Interviewer: The target is a YgiT-type zinc finger protein from Xaviernesmea rhizosphaerae, and the site is a largely hydrophobic patch of loops and helices. The binder is a nanobody, and numbering runs sequentially along each chain.

Target: MLAKAPRLSTANEFGALIRVRCHGCRTRRHYRPLDLIAVFDNIPVLDLAPRFRCQKCSSAEFVQAEIWLPWPNEWPGLEIRELVRVDTVRRPVWKDVKV

Starting nanobody: EVQLVESGGGLVQPGGSLRLSCAASGSTVIFIIMAWYRQAPGKGRELVAGIKITGDTNYADSVKGRFTISRDNAKNTLYLQMNSLRPEDTAVYYCAFIEKLRPPSALFDYWGQGTLVTVSS

A model of the two together, with the target as the first chain:
Amino acid sequence: MLAKAPRLSTANEFGALIRVRCHGCRTRRHYRPLDLIAVFDNIPVLDLAPRFRCQKCSSAEFVQAEIWLPWPNEWPGLEIRELVRVDTVRRPVWKDVKV
Amino acid sequence: EVQLVESGGGLVQPGGSLRLSCAASGSTVIFIIMAWYRQAPGKGRELVAGIKITGDTNYADSVKGRFTISRDNAKNTLYLQMNSLRPEDTAVYYCAFIEKLRPPSALFDYWGQGTLVTVSS
Repeated sequence: MLAKAPRLSTANEFGALIRVRCHGCRTRRHYRPLDLIAVFDNIPVLDLAPRFRCQKCSSAEFVQAEIWLPWPNEWPGLEIRELVRVDTVRRPVWKDVKV
Repeated sequence: EVQLVESGGGLVQPGGSLRLSCAASGSTVIFIIMAWYRQAPGKGRELVAGIKITGDTNYADSVKGRFTISRDNAKNTLYLQMNSLRPEDTAVYYCAFIEKLRPPSALFDYWGQGTLVTVSS
């Protein structure tokens, strides 16, 4: 039985994928757990949904993320959204001081 | 080393019931997918039922409503309850387990030796 709140690393240990879907638009995407760790760190899978927006309706309201284990007959032709890179941006923090 | 041993097969009349068991020995490995396959004489091996560690199940259309797959994690044992058996259910039944999905492979890691189920008058 899976842990109560499995993390992305748990999915990776099983060779599983992460399925992110929008129930309203019936869209879905599959991600490698290591790619999501590179973006969000090793968080619980349940915490992923607020980080996503449906590309069709631009809403997080119906987004769900789960560990997904393909049945053997589901592997051929499976589409995976693959991480290309993570860009770093500079965000300045300012403080006023008196000389 | 993991070994799968099926049991519970035998001869049964149409309409009868059997319960198959598949015990994994030799390890405390966690299996993420467990399944029953069957092979009738002169036919290919076909999926009967599968269960994922998440609890999701899948059944062949020909057995839906009659067969129930289940597992006991404490005993590392897979079960198949077969009710309302028909002569077309006659086959050698095999259990198969996946420990870890290994791209690009979708093959089961371990297979049992099989147990014969014969349904006839």

How do they meet?

Designer: The binder's CDR1 and CDR2 lie against target F14, L69 and W71, while CDR3 reaches from F14 to P72 and W75. All structures and binding outcomes here are computed, with no experiment behind them.

Interviewer: The first round is T57W+A106G. Binder T57 grazes target W71, and A106 rests on target P72 and W75. What happens?

Designer: The pair ranks better and becomes the current lead. W57 still only grazes W71, and G106 keeps just a light touch on P72. Glycine may let CDR3 settle differently, but the contacts don't explain the gain, and neither substitution can be credited alone.

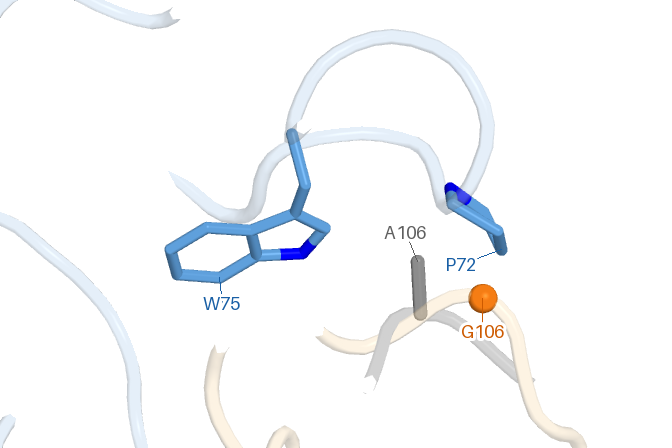
A106G beside target P72 and W75, with the old side chain gray, the new one orange and target residues blue. Only one of the repeated predictions is pictured each time, with dashes for its possible hydrogen bonds; the text follows the consensus of the predictions, so the two can differ.

Interviewer: What about D56I+I98L? Binder D56, in CDR2, skims target W71, and I98, in CDR3, skims target P72.

Designer: It ranks worse, so the current lead stays. The variant has no reliable placement on the target, leaving no new contacts to interpret. Aspartate may help shape the CDR2 turn in a way isoleucine cannot.

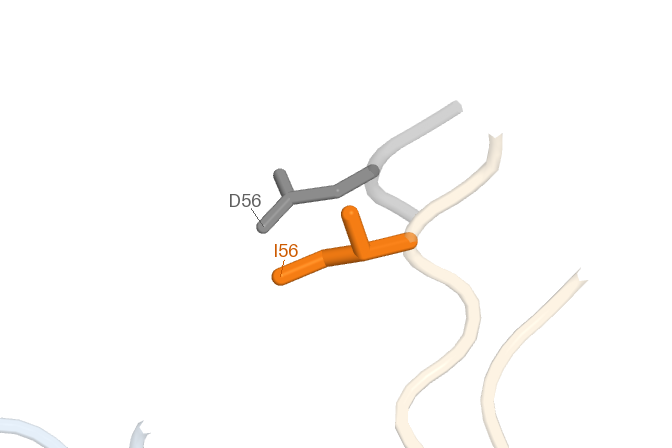
D56I, with no target residue near enough to draw.

Interviewer: E99L+K100R changes neighbors in CDR3. E99 has no lasting target contact, while K100 leans on target F14.

Designer: This is predicted to diminish binding and is dropped. The bound arrangement is uncertain. Arginine preserves the positive charge, so trading an acid for a greasy leucine may be the larger disturbance.

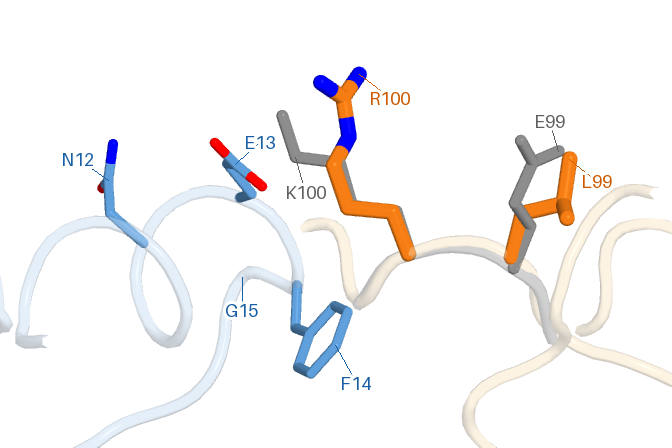
K100R and E99L with target N12, E13, F14 and G15.

Interviewer: In CDR2, K52 lies against target L69 and W71 and hydrogen-bonds to the L69 backbone, while binder T54 brushes L69. How does K52Y+T54P fare?

Designer: It ranks far worse than the current lead, and no dependable complex emerges. Lysine offers a slender hydrocarbon stem and a bonding tip, which a rigid ring probably cannot reproduce. Proline could also distort the loop.

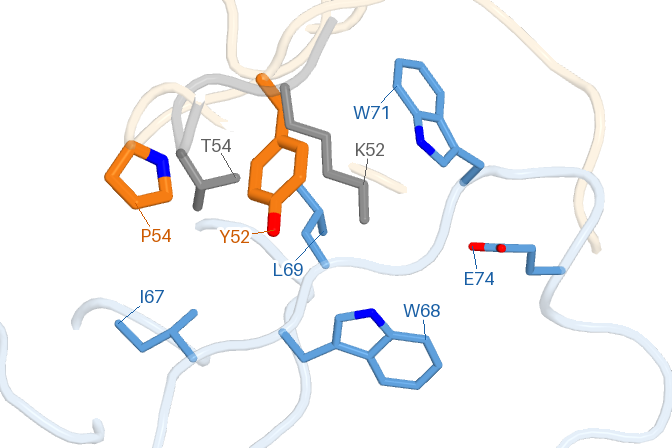
K52Y and T54P with target I67, W68, L69, W71 and E74.

Interviewer: And G50F+K52F? It replaces that lysine along with binder G50, which just reaches target W71.

Designer: Predicted binding diminishes sharply, with no trustworthy pose. Phenylalanine's side chain cannot make the lysine's hydrogen bond, and two new rings may crowd W71.

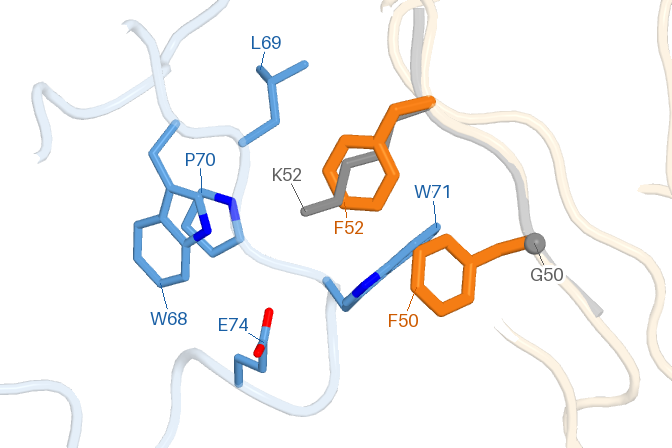
K52F and G50F laid onto the earlier design's pose, with target W68, L69, P70, W71 and E74.

Interviewer: T54F+N58M is also in CDR2. T54 lightly touches target L69, and N58 sits against target W71.

Designer: That ranks worse and is set aside. Its contacts can't be read with confidence. Both substitutions replace small polar groups with larger hydrophobic ones, which this edge of the loop may not accommodate.

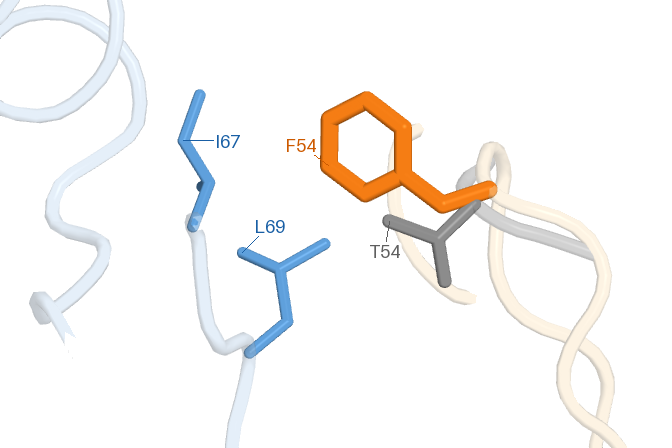
T54F with target I67 and L69.

Interviewer: What of K100R+S105I in CDR3? K100 meets target F14, and S105 grazes target W75.

Designer: Binding is predicted to diminish, and the nanobody finds no convincing position. Arginine has now appeared in two losing pairs, but its partners could be responsible. Isoleucine, for instance, adds considerable bulk in place of serine.

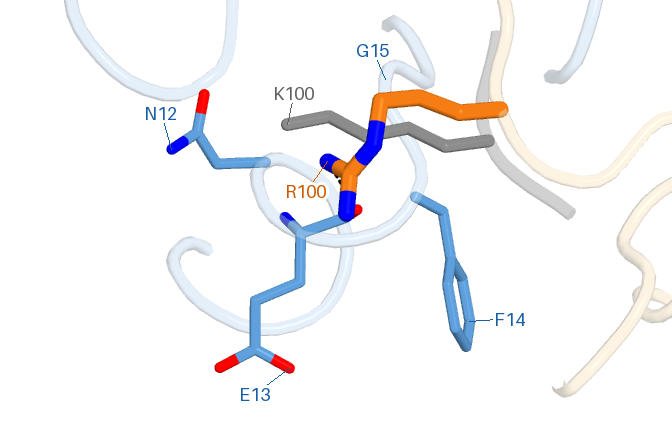
K100R with target N12, E13, F14 and G15.

Interviewer: G50T comes alone, at the binder glycine bordering target W71.

Designer: It ranks worse than the current lead, without a well-defined complex. Here the loss belongs to one substitution. Together with the phenylalanine pair, it suggests there is little room for a side chain beside W71.

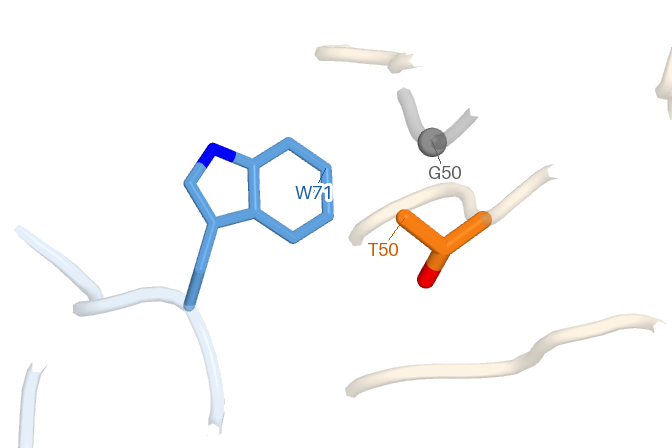
G50T with target W71.

Interviewer: How about S105T, at the binder serine that skims target W75?

Designer: The ranking is essentially unchanged, and serine stays. Threonine skims W75 in the same way. It keeps the hydroxyl, and its extra methyl apparently finds nothing useful to do.

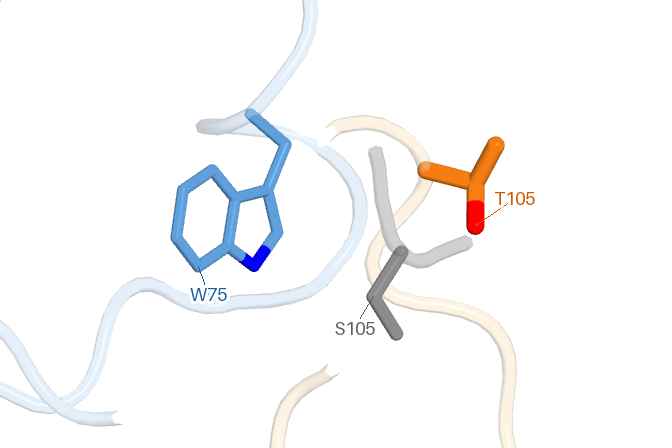
S105T with target W75.

Interviewer: Next is I98Y, where the CDR3 isoleucine makes only glancing contact with target P72.

Designer: This ranks far better and becomes the current lead. Y98 presses against P72, and aromatic faces generally pair well with proline rings, a likely reason for the gain. The interface also shifts: binder I33 gains target L69 and P72, and binder I53 settles onto target F14. Meanwhile binder K100 leaves F14, and binder L101 loses both its backbone hydrogen bond to F14 and its contact with target G15. Better packing can apparently outweigh a lost hydrogen bond.

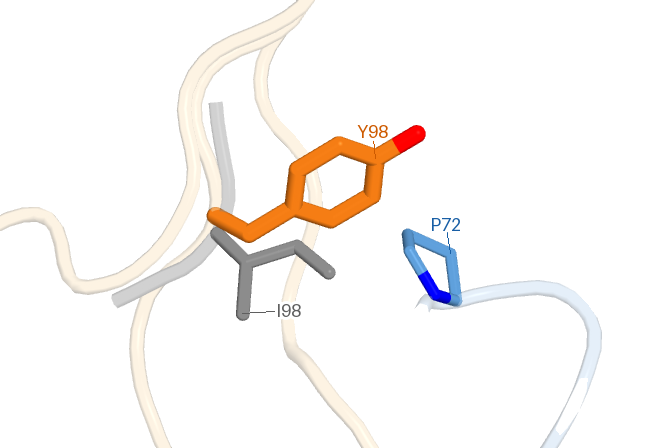
I98Y with target P72, the old binder laid onto the new pose.

Interviewer: On that design, what does D56N+S105M do? Binder D56 brushes target W71, and S105 now brushes target R32 and W75.

Designer: It is predicted to diminish binding greatly and is discarded. With no reliable pose, the cause is open. The aspartate's charge may matter, or methionine may be too long for its place near R32.

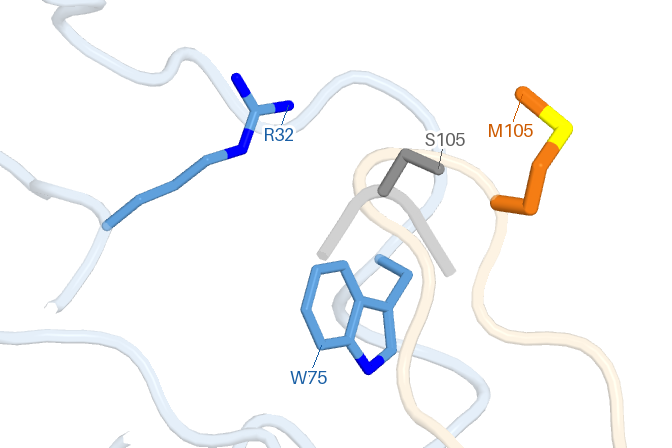
S105M laid onto the earlier design's pose, with target R32 and W75.

Interviewer: Consider I32V+P104T. In CDR1, I32 rests on target F14 and L69. In CDR3, P104 nestles against target L17, R32 and W75, its backbone hydrogen-bonded to R32.

Designer: Together they are predicted to boost binding, and both join the current lead. V32 and T104 keep the same partners, including the hydrogen bond, so the contacts don't reveal why. A smaller valine or a backbone freed from proline's ring might ease the fit.

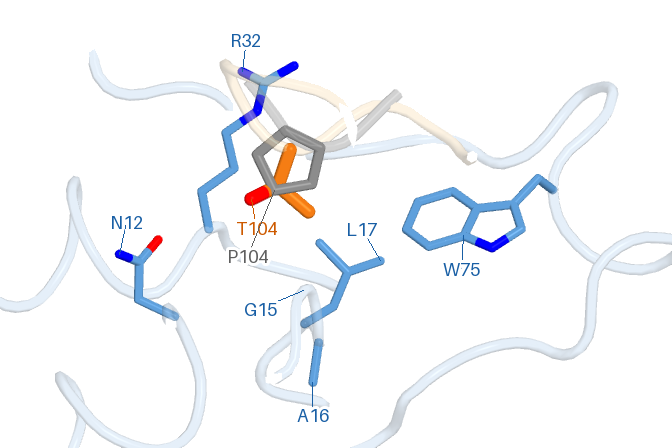
P104T with target N12, G15, A16, L17, R32 and W75.

Interviewer: Then T54M+S105F? Binder T54 now sits against target F14 and L69, while S105 lightly touches target R32, W75 and I80.

Designer: It ranks worse and isn't kept. M54 retains its partners, and F105 lies against R32 and I80. However, binder P103 loses R32, and binder T104 loses target L17 and its hydrogen bond to R32. The new ring may gain its contacts by displacing its neighbors.

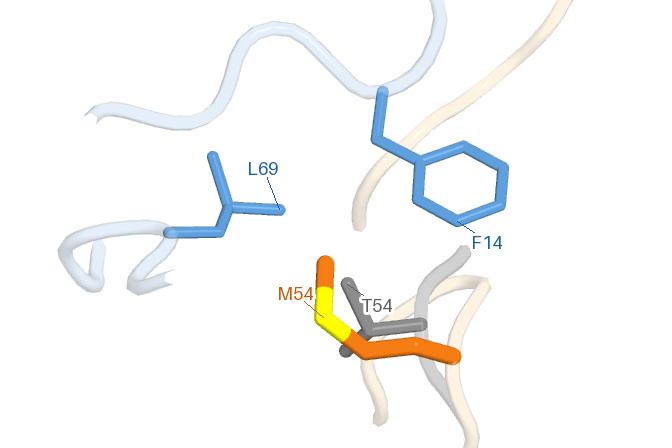
T54M with target F14 and L69.

Interviewer: What about E99K+K100R? Binder E99 still has no stable partner, while K100 now hydrogen-bonds to the backbone of target N12 and touches G15.

Designer: It ranks about level, so the current lead stands. K99 finds no steady contact either. R100 lies against target E13 and G15 without the N12 bond, and binder T54 loses target L69. Gains and losses may cancel, and arginine seems tolerable in this setting.

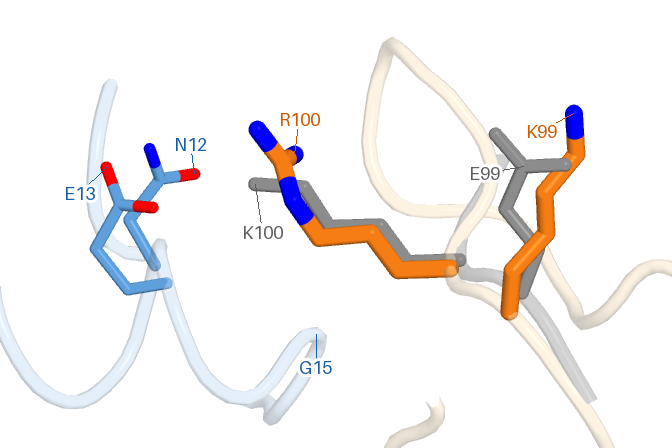
K100R and E99K with target N12, E13 and G15.

Interviewer: D56F+N58Y puts two rings into CDR2, where D56 grazes target W71 and N58 rests on it.

Designer: That ranks far worse than the current lead. Y58 still meets W71, but F56 has no consistent partner. Over in CDR3, S105 gains a hydrogen bond to target R32 and contact with W75, while P103 loses R32 and T104 loses target L17 and its R32 bond. Added bulk in CDR2 may tilt the whole nanobody.

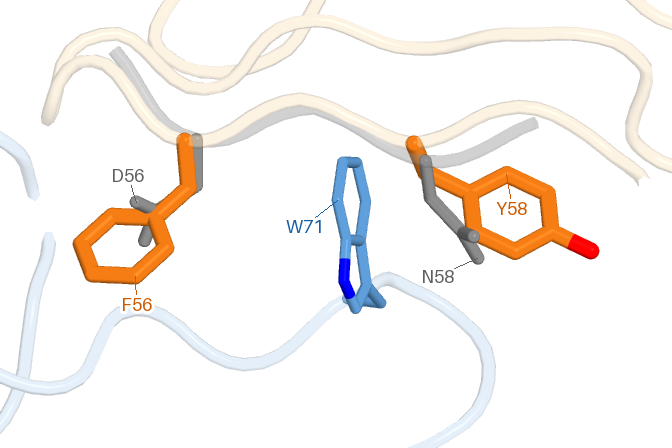
N58Y and D56F with target W71.

Interviewer: And T54S+T104I? Binder T54 contacts target F14 and L69. T104 contacts target L17, R32 and W75, with its backbone bond to R32.

Designer: Predicted binding diminishes steeply. S54 keeps F14 but loses L69, I104 has no lasting hold on the target, and binder P103 loses R32. Isoleucine may be too large where proline and threonine fit, though serine's missing methyl could contribute.

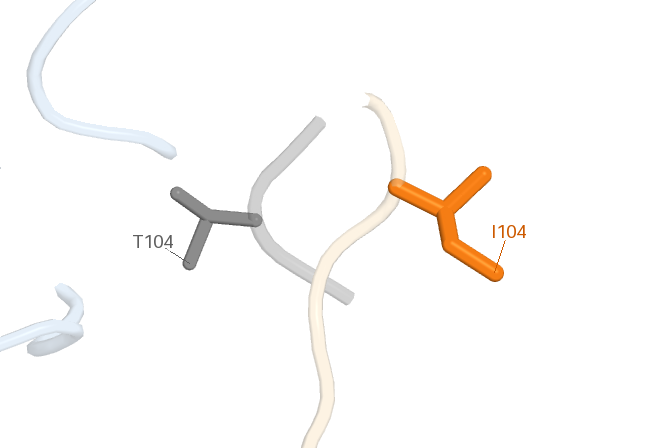
T104I, the old binder laid onto the new pose, with no target residue near enough to draw.

Interviewer: Which design is best overall?

Designer: The one carrying I32V+T57W+I98Y+P104T+A106G, which ranks far better than the start and has a confidently predicted interface.

Its sequence: EVQLVESGGGLVQPGGSLRLSCAASGSTVIFVIMAWYRQAPGKGRELVAGIKITGDWNYADSVKGRFTISRDNAKNTLYLQMNSLRPEDTAVYYCAFYEKLRPTSGLFDYWGQGTLVTVSS

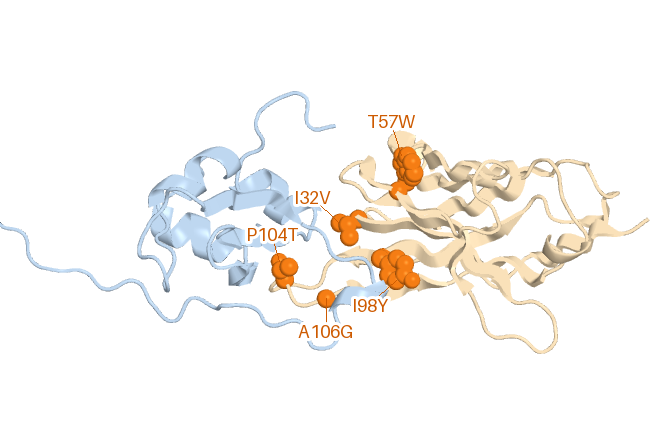
The whole final complex, with the target pale blue, the binder pale orange and side chains that differ from the start as orange spheres.

Interviewer: What does this target want from a binder?

Designer: The predictions favor close coverage of its hydrophobic patch. The clearest single gain is tyrosine at binder position 98 against target P72. The binder's aliphatic V32, I33 and I53, with T54, cover target F14, L69, W71 and P72, while binder L107 meets P72 and W75.

They also favor lysine at binder position 52, bonding to the target's L69 backbone, and the modest N58 beside target W71. In CDR3, K100 bonds to the target's N12 backbone, though arginine can be tolerated there. P103 and a compact T104 hold target R32, with T104 also reaching L17 and W75.

They disfavor a side chain at binder position 50, rings at 52, replacing T54, D56 or N58, and bulky hydrophobic residues at 104 or 105. Most of those warnings come from paired substitutions, so individual blame is uncertain. Added bulk appears to help where it meets a suitable surface and the surrounding interface can adjust.